A leucine on one of the target's helices meets two helices of the binder at once, touching a phenylalanine from one and a valine from the other. The target is an archaeal ACT domain-containing protein, and the binder is an 87-residue helical minibinder. All structures and binding effects here are computed, and none has been tested in the lab.

Target sequence: MCGMETLTVIAPDKIGLLLEVTTVLGKEKINIESISLEVVGNKAIIRLILEKGAVKKAKSLLEKAGFQVVASDTLVIKLNDKPGELAKVAKILAESKVSIESVHVIDKQNGKTLDAIKVDDAKKAEKLLREYL

Starting binder: GRRRRLFKRYVEEMKEAVRSIDLEGVVEAFLRIERLYRRHRREADEEERRAYKLAVQVAAQFQAAAYSDDPERVAEKYREVLRLLEV

The two are predicted to dock like this:
């Protein structure tokens, strides 16, 4: 049975970026169940909810069009740019036995950071960190 | 303020374009909303942020419907877009 999955795109923020992404997918008849766009610093995060069967094709089309599609083992989260905020995330994951394999800051602006976190259980991490997405 | 009135005006323009099935009008209204939002992003209040998020969803769903060649899926997306605008 068809399920829904999230596909996350990171791109430099610019006027019309959303429409570029939806055009790439729309021309190939990929249905977009839901879409969001958020901006941190100079980067836009576009989260697409697609039917599971469309994810592989959507990823390929977006990468061919030059977009960065976030790896399935990686979460992109928003944090307040304050001491201890990443430690709070690490504690949440550790309490549920999810290991962080790597972390890097993608961008920051106005007291917020955008962080990429590679983990050993992305689906579990996604549930645990929903408020940070 | 003046900015809030412009947001409301552009949202109404987007609604009108959706009702009249005017793809170019939806795109134009969305781009106006996007430009206004970006110019004042740091100053945006919660109502403006909510309006922008709604506009993102409407533009995306309407454009996805415009590329579909399945009449039932197109009709479903138009109904969904109209429901989003009533929120």
């Amino acid at each position: 049975m068809c399920g829904m999955e999230t596909l996350t795109v990171i791109a430099p923020d610019k006027i019309g970026l959303l429409l570029e992404v939806t055009t790439v997918l729309g021309k190939e008849k990929i249905n977009i169940e839901s879409i969001s766009l958020e901006v941190v610093g100079n980067k836009a995060i576009i989260r697409l909810i697609l039917e599971k069967g469309a994810v592989k094709k959507a990823k390929s089309l977006l990468e061919k069009a030059g977009f960065q599609v976030v790896a399935s083992d990686t979460l992109v989260i928003k944090l307040n740019d304050k001491p201890g905020e990443l430690a709070k995330v690490a504690k949440i994951l550790a309490e549920s036995k999810v290991s962080i394999e790597s972390v890097h800051v993608i961008d920051k602006q106005n007291g917020k950071t955008l962080d990429a976190i590679k983990v050993d259980d992305a689906k579990k991490a996604e549930k645990l960190l929903r408020e940070y997405l | 303020g003046r900015r809030r009135r412009l947001f409301k005006r552009y949202v109404e323009e987007m609604k009108e374009a959706v009702r009249s099935i005017d793809l170019e009008g939806v795109v134009e209204a969305f781009l106006r909303i996007e430009r206004l939002y970006r110019r004042h992003r740091r100053e945006a209040d919660e109502e403006e942020r909510r309006a922008y998020k709604l506009a993102v969803q409407v533009a995306a769903q309407f454009q996805a419907a415009a590329y579909s060649d399945d009449p039932e899926r197109v009709a479903e997306k138009y109904r969904e877009v109209l429901r989003l605008l009533e929120v």

That leucine is target L18. Its helix continues through L19, T22 and T23, with a strand (E33 to V39) and a loop (D13 to I15) nearby. Each variant makes its substitutions in the best design so far and is compared with it.

Is predicted binding better after F30L+Y67F?

Result: No, it's worse. Originally, binder F30 on helix 2 rests against target L18 and L19, while Y67 on helix 3 covers target T23, G26 and K27. The variant shrinks one side chain and strips a hydroxyl from the other, but it cannot be placed reliably, so the cause is unclear.

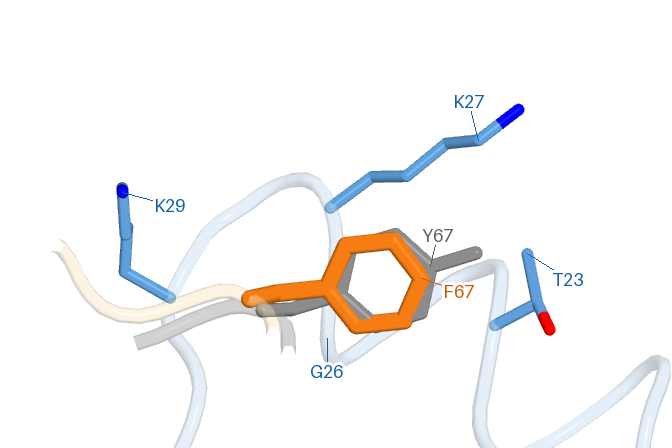
Y67F near target T23, G26, K27 and K29, with the old side chain gray, the new one orange and target residues blue. The close-ups each come from a single predicted structure, whose polar contacts are dashed; only those that persist from model to model count as bonds in the text.

What is the expected effect of R35Q+R42N?

Result: Essentially none, so the starting design stays. On helix 2, Q35 touches target I15 as arginine did. N42 hydrogen-bonds to target N110, where R42 had no lasting contact, and binder Q63 gains a bond to target T22. Extra hydrogen bonds evidently need not improve a prediction.

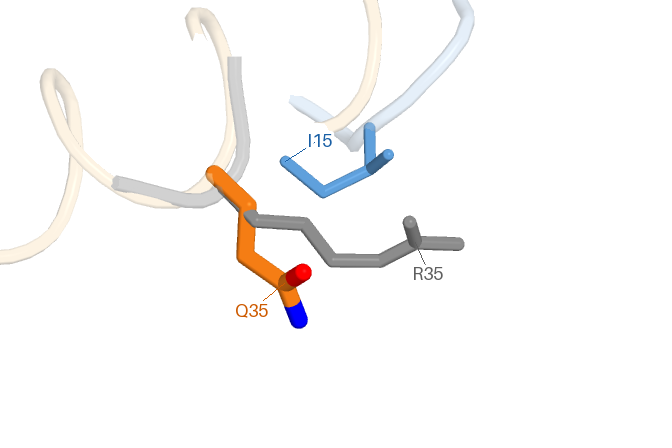
R35Q beside target I15.

How does E34S+V56T affect binding strength?

Result: Predicted strength decreases. Binder E34 lies against target I15 and hydrogen-bonds to the G16 backbone, while V56 touches target L18. Serine may be too short, and threonine brings a hydroxyl to a greasy contact. Without a trustworthy pose, both explanations are guesses.

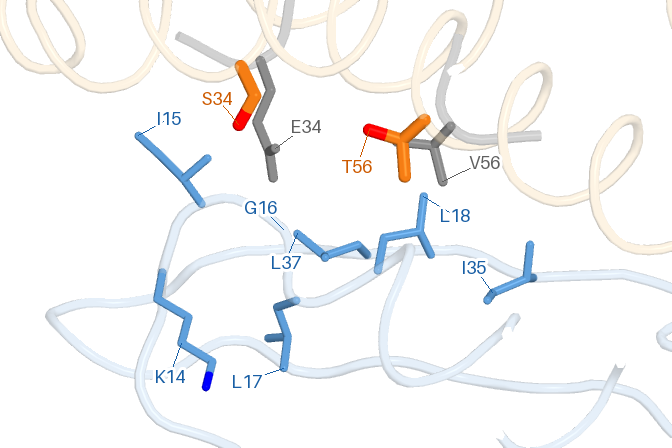
E34S+V56T around target I15, G16 and L18.

Does Q57N+Q63N do anything to binding?

Result: Yes, it greatly strengthens predicted binding, and both substitutions carry forward. Each shortens a helix 3 side chain by one carbon. Q57 only grazed the target strand, whereas N57 nestles against I35 and hydrogen-bonds to its backbone. N63 keeps Q63's bond to target T23 and adds bonds to T22 and the L19 backbone.

Binder A60 also reaches target T22, suggesting that shorter amides allow a snugger fit. The gain comes despite lost salt bridges from binder R41 and K53 to target D13 and E38.

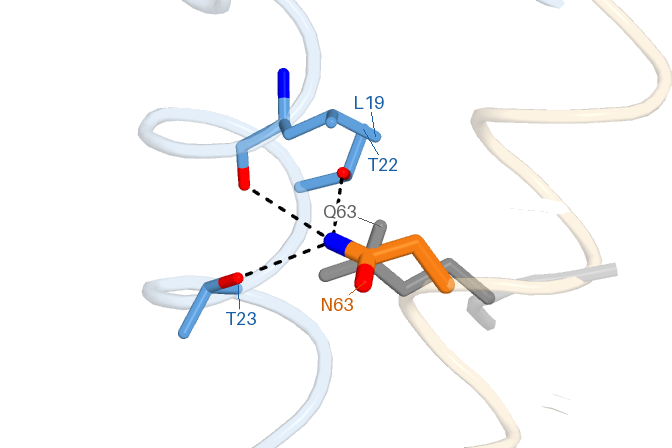
Q63N among target L19, T22 and T23.

Does F30Y+A60K improve predicted binding?

Result: No, it's far worse, and no dependable pose emerges. Y30 adds a hydroxyl to the ring that met target L18 and L19. Binder A60 sits among target L18, T22 and I35, where a long, charged lysine probably has little room.

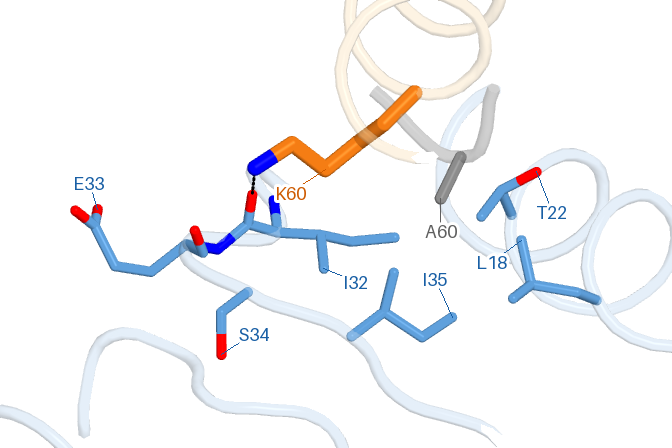
A60K near target L18, T22 and I35.

What should we expect from V56A+Y67W?

Result: It is expected to diminish binding. Binder W67 covers the same target residues as tyrosine, but A56 hardly reaches target L18. Binder F30 also loses L18, and Q61 loses its bond to the target E33 backbone. The R41 and K53 salt bridges return, yet apparently cannot make up for the thinner packing.

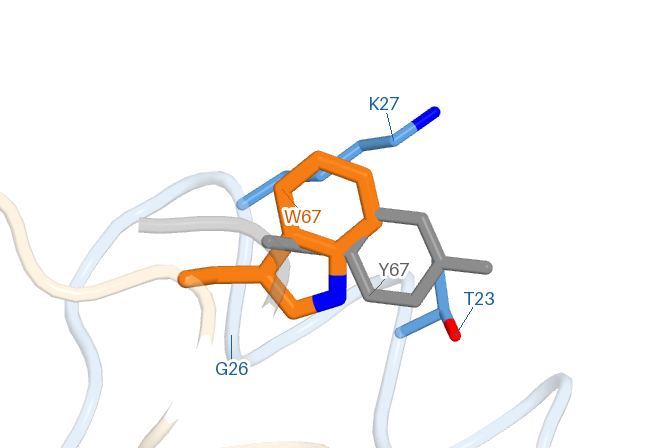
Y67W over target T23, G26 and K27.

What is the impact of F30Y+Y67F?

Result: Predicted binding strength increases, making this the best design so far. Binder Y30 keeps target L18 but gives up L19, and F67 covers T23, G26 and K27 as before. Elsewhere, binder R38 settles against target D13 and R42 bonds to N110. Since both substitutions work here, suspicion for the earlier losses shifts toward F30L and A60K.

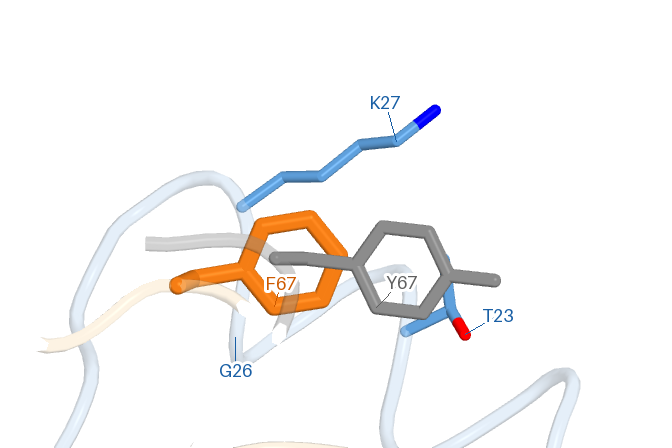
Y67F against target T23, G26 and K27.

Does R42H+V56P change binding at all?

Result: Yes, it sharply weakens modelled binding. Binder H42 drops arginine's bond to target N110. P56 still touches target L18, but A60 loses that contact and N63 loses its bond to the L19 backbone. Proline lacks the backbone NH that helices rely on, so it may distort helix 3.

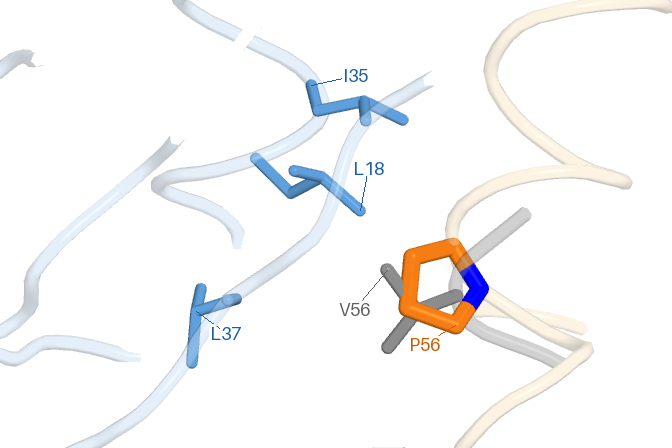
V56P near target L18, I35 and L37.

Is V56P+F67R predicted to bind better?

Result: No, much worse, and the binder shifts position. P56 leaves target L18 and merely brushes I35 and S36. R67 trades target T23 and K27 for K29 and N31, forming hydrogen bonds there, while binder L31 loses target L19. Proline is common to both large losses at this position, though neither isolates it.

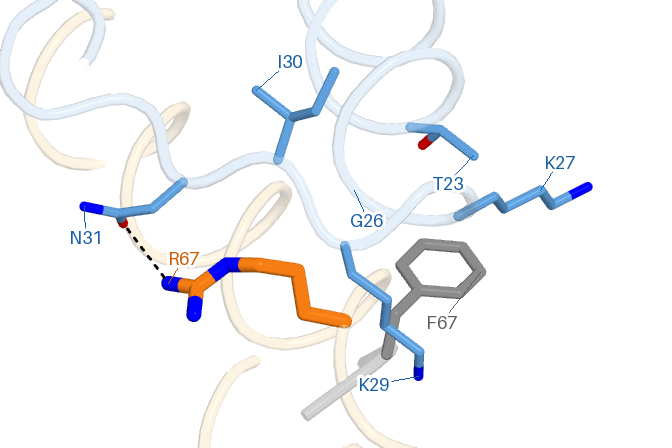
F67R around target G26, K29 and N31.

What effect is expected from R35N+F67W?

Result: Binding is expected to weaken. Binder N35 still touches target I15, and W67 retains phenylalanine's partners, so the contacts don't explain the drop. As before, tryptophan's larger ring finds nothing new to touch.

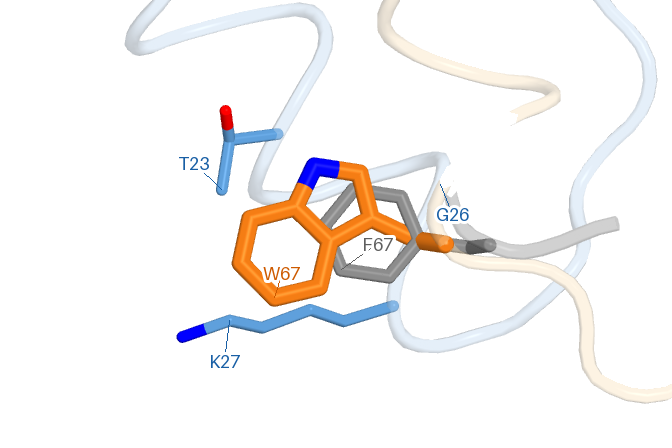
F67W over target T23, G26 and K27.

How does Y52H+N57F affect binding strength?

Result: Predicted strength is about the same, and neither substitution is kept. On helix 3, H52 skims target L37 as tyrosine did. F57 gives up the bond to the target I35 backbone and only grazes the strand. Binder E34 loses target I15 and G16, while V56 gains L37, perhaps in compensation. The N57 bond therefore looks dispensable here.

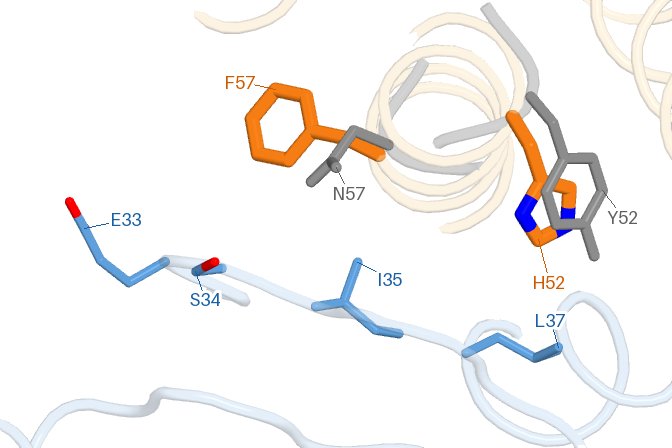
Y52H+N57F along target E33, S34, I35 and L37.

Does E34I+N57I make any difference?

Result: Yes, it greatly weakens predicted binding, leaving no credible pose. Isoleucine's side chain cannot replace the binder's hydrogen bonds to the target G16 and I35 backbones. The previous variant lost those bonds without penalty, however, so isoleucine's branched shape may be part of the trouble.

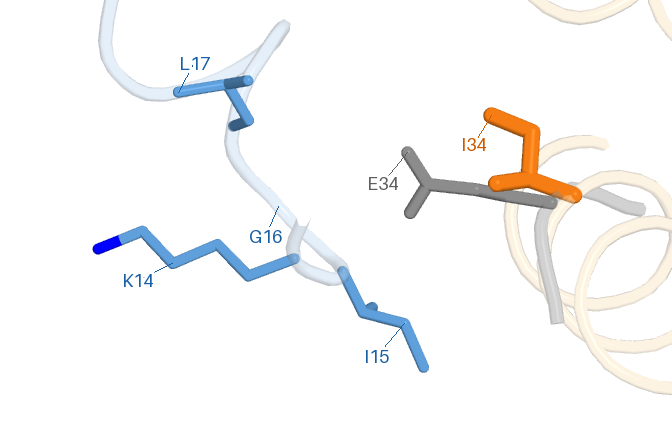
E34I beside target K14, I15 and G16.

Is predicted binding better after E34R+F67N?

Result: Better, yes, and both substitutions carry forward. Binder R34 gives up the G16 bond but keeps target I15 and forms a salt bridge with D13, plausibly suiting that acidic neighbor better than glutamate did. N67 touches only target T23, so a ring is not required there. Binder Y52 gains a bond to the target L37 backbone and R73 rests against K29, although L31 and R35 lose L19 and I15.

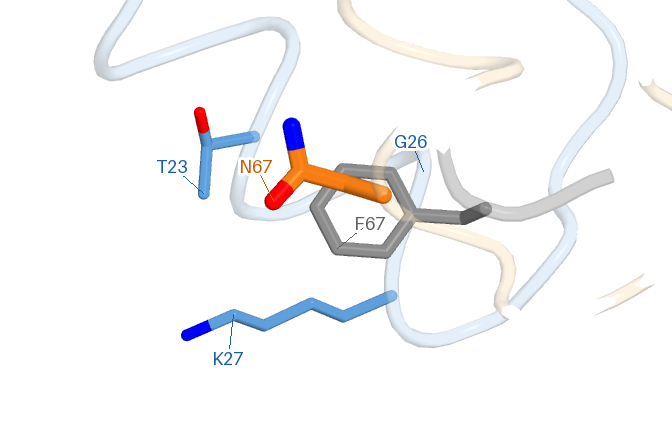
F67N near target T23, G26 and K27.

What is the expected effect of V56Q+N67F?

Result: It is expected to diminish binding greatly. Binder F67 regains target G26 and K27. Q56 keeps valine's contacts and bonds to the target L37 backbone, but Y52 loses its own bond there and A60 loses L18. Phenylalanine served well earlier, so the longer, polar glutamine is the likelier cause.

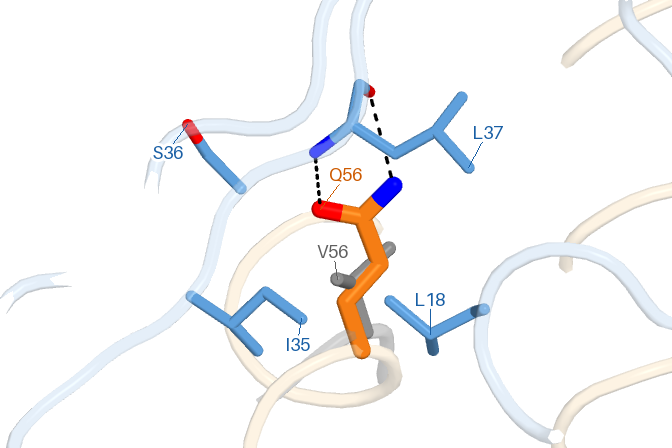
V56Q among target L18, I35, S36 and L37.

What is the impact of N67T+R73Y?

Result: Predicted binding strength is roughly unaffected, so the best design so far stands. Binder T67 touches target T23 just as asparagine does. On helix 4, R73 bonded to the target K29 and I30 backbones. Y73 keeps only the I30 bond but spreads across G26, K29 and I30, apparently an even trade.

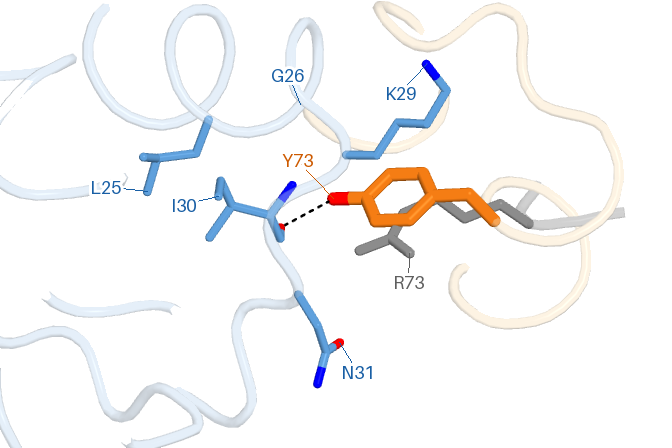
R73Y beside target G26, K29 and I30.

Does R73K+K77E do anything to binding?

Result: Yes, predicted binding is far weaker, and the pose is uncertain. Binder K73 offers fewer hydrogen-bonding options than arginine to the target K29 and I30 backbones. E77 reverses the charge of a lysine that bonded to target N31. Either could loosen helix 4's hold.

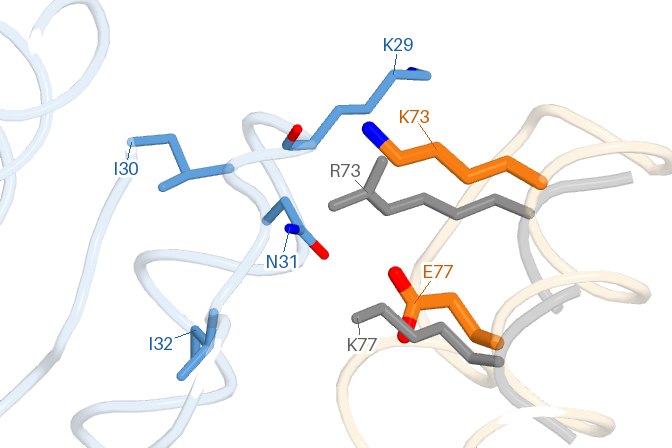
R73K+K77E laid onto the earlier design's pose, near target K29, I30, N31 and I32.

The best design overall carries F30Y+E34R+Q57N+Q63N+Y67N. It is predicted to bind far better than the start, with a confidently modelled interface.

Final binder: GRRRRLFKRYVEEMKEAVRSIDLEGVVEAYLRIRRLYRRHRREADEEERRAYKLAVNVAAQFNAAANSDDPERVAEKYREVLRLLEV

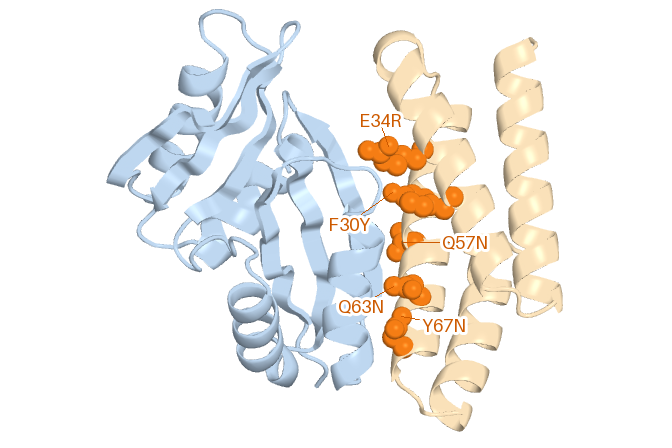
The final complex, with the target pale blue, the binder pale orange and side chains that differ from the start as orange spheres.

Because substitutions came in pairs, the lessons for individual positions are inferences. Around target L18, the predictions favor an aromatic ring at binder position 30, valine at 56 and a small alanine at 60. They favor short amides at 57 and 63, facing the target I35 backbone and the T22 and T23 hydroxyls, though 57 also tolerates phenylalanine.

At the edges, the predictions favor binder arginines at 34 and 38 toward target D13, arginine or tyrosine at 73 against the K29 loop, and lysine at 77 toward N31. Position 67 needs only a small polar side chain against target T23. They argue against proline in helix 3, any of the tested replacements for V56, lysine at 60, tryptophan at 67 and glutamate at 77.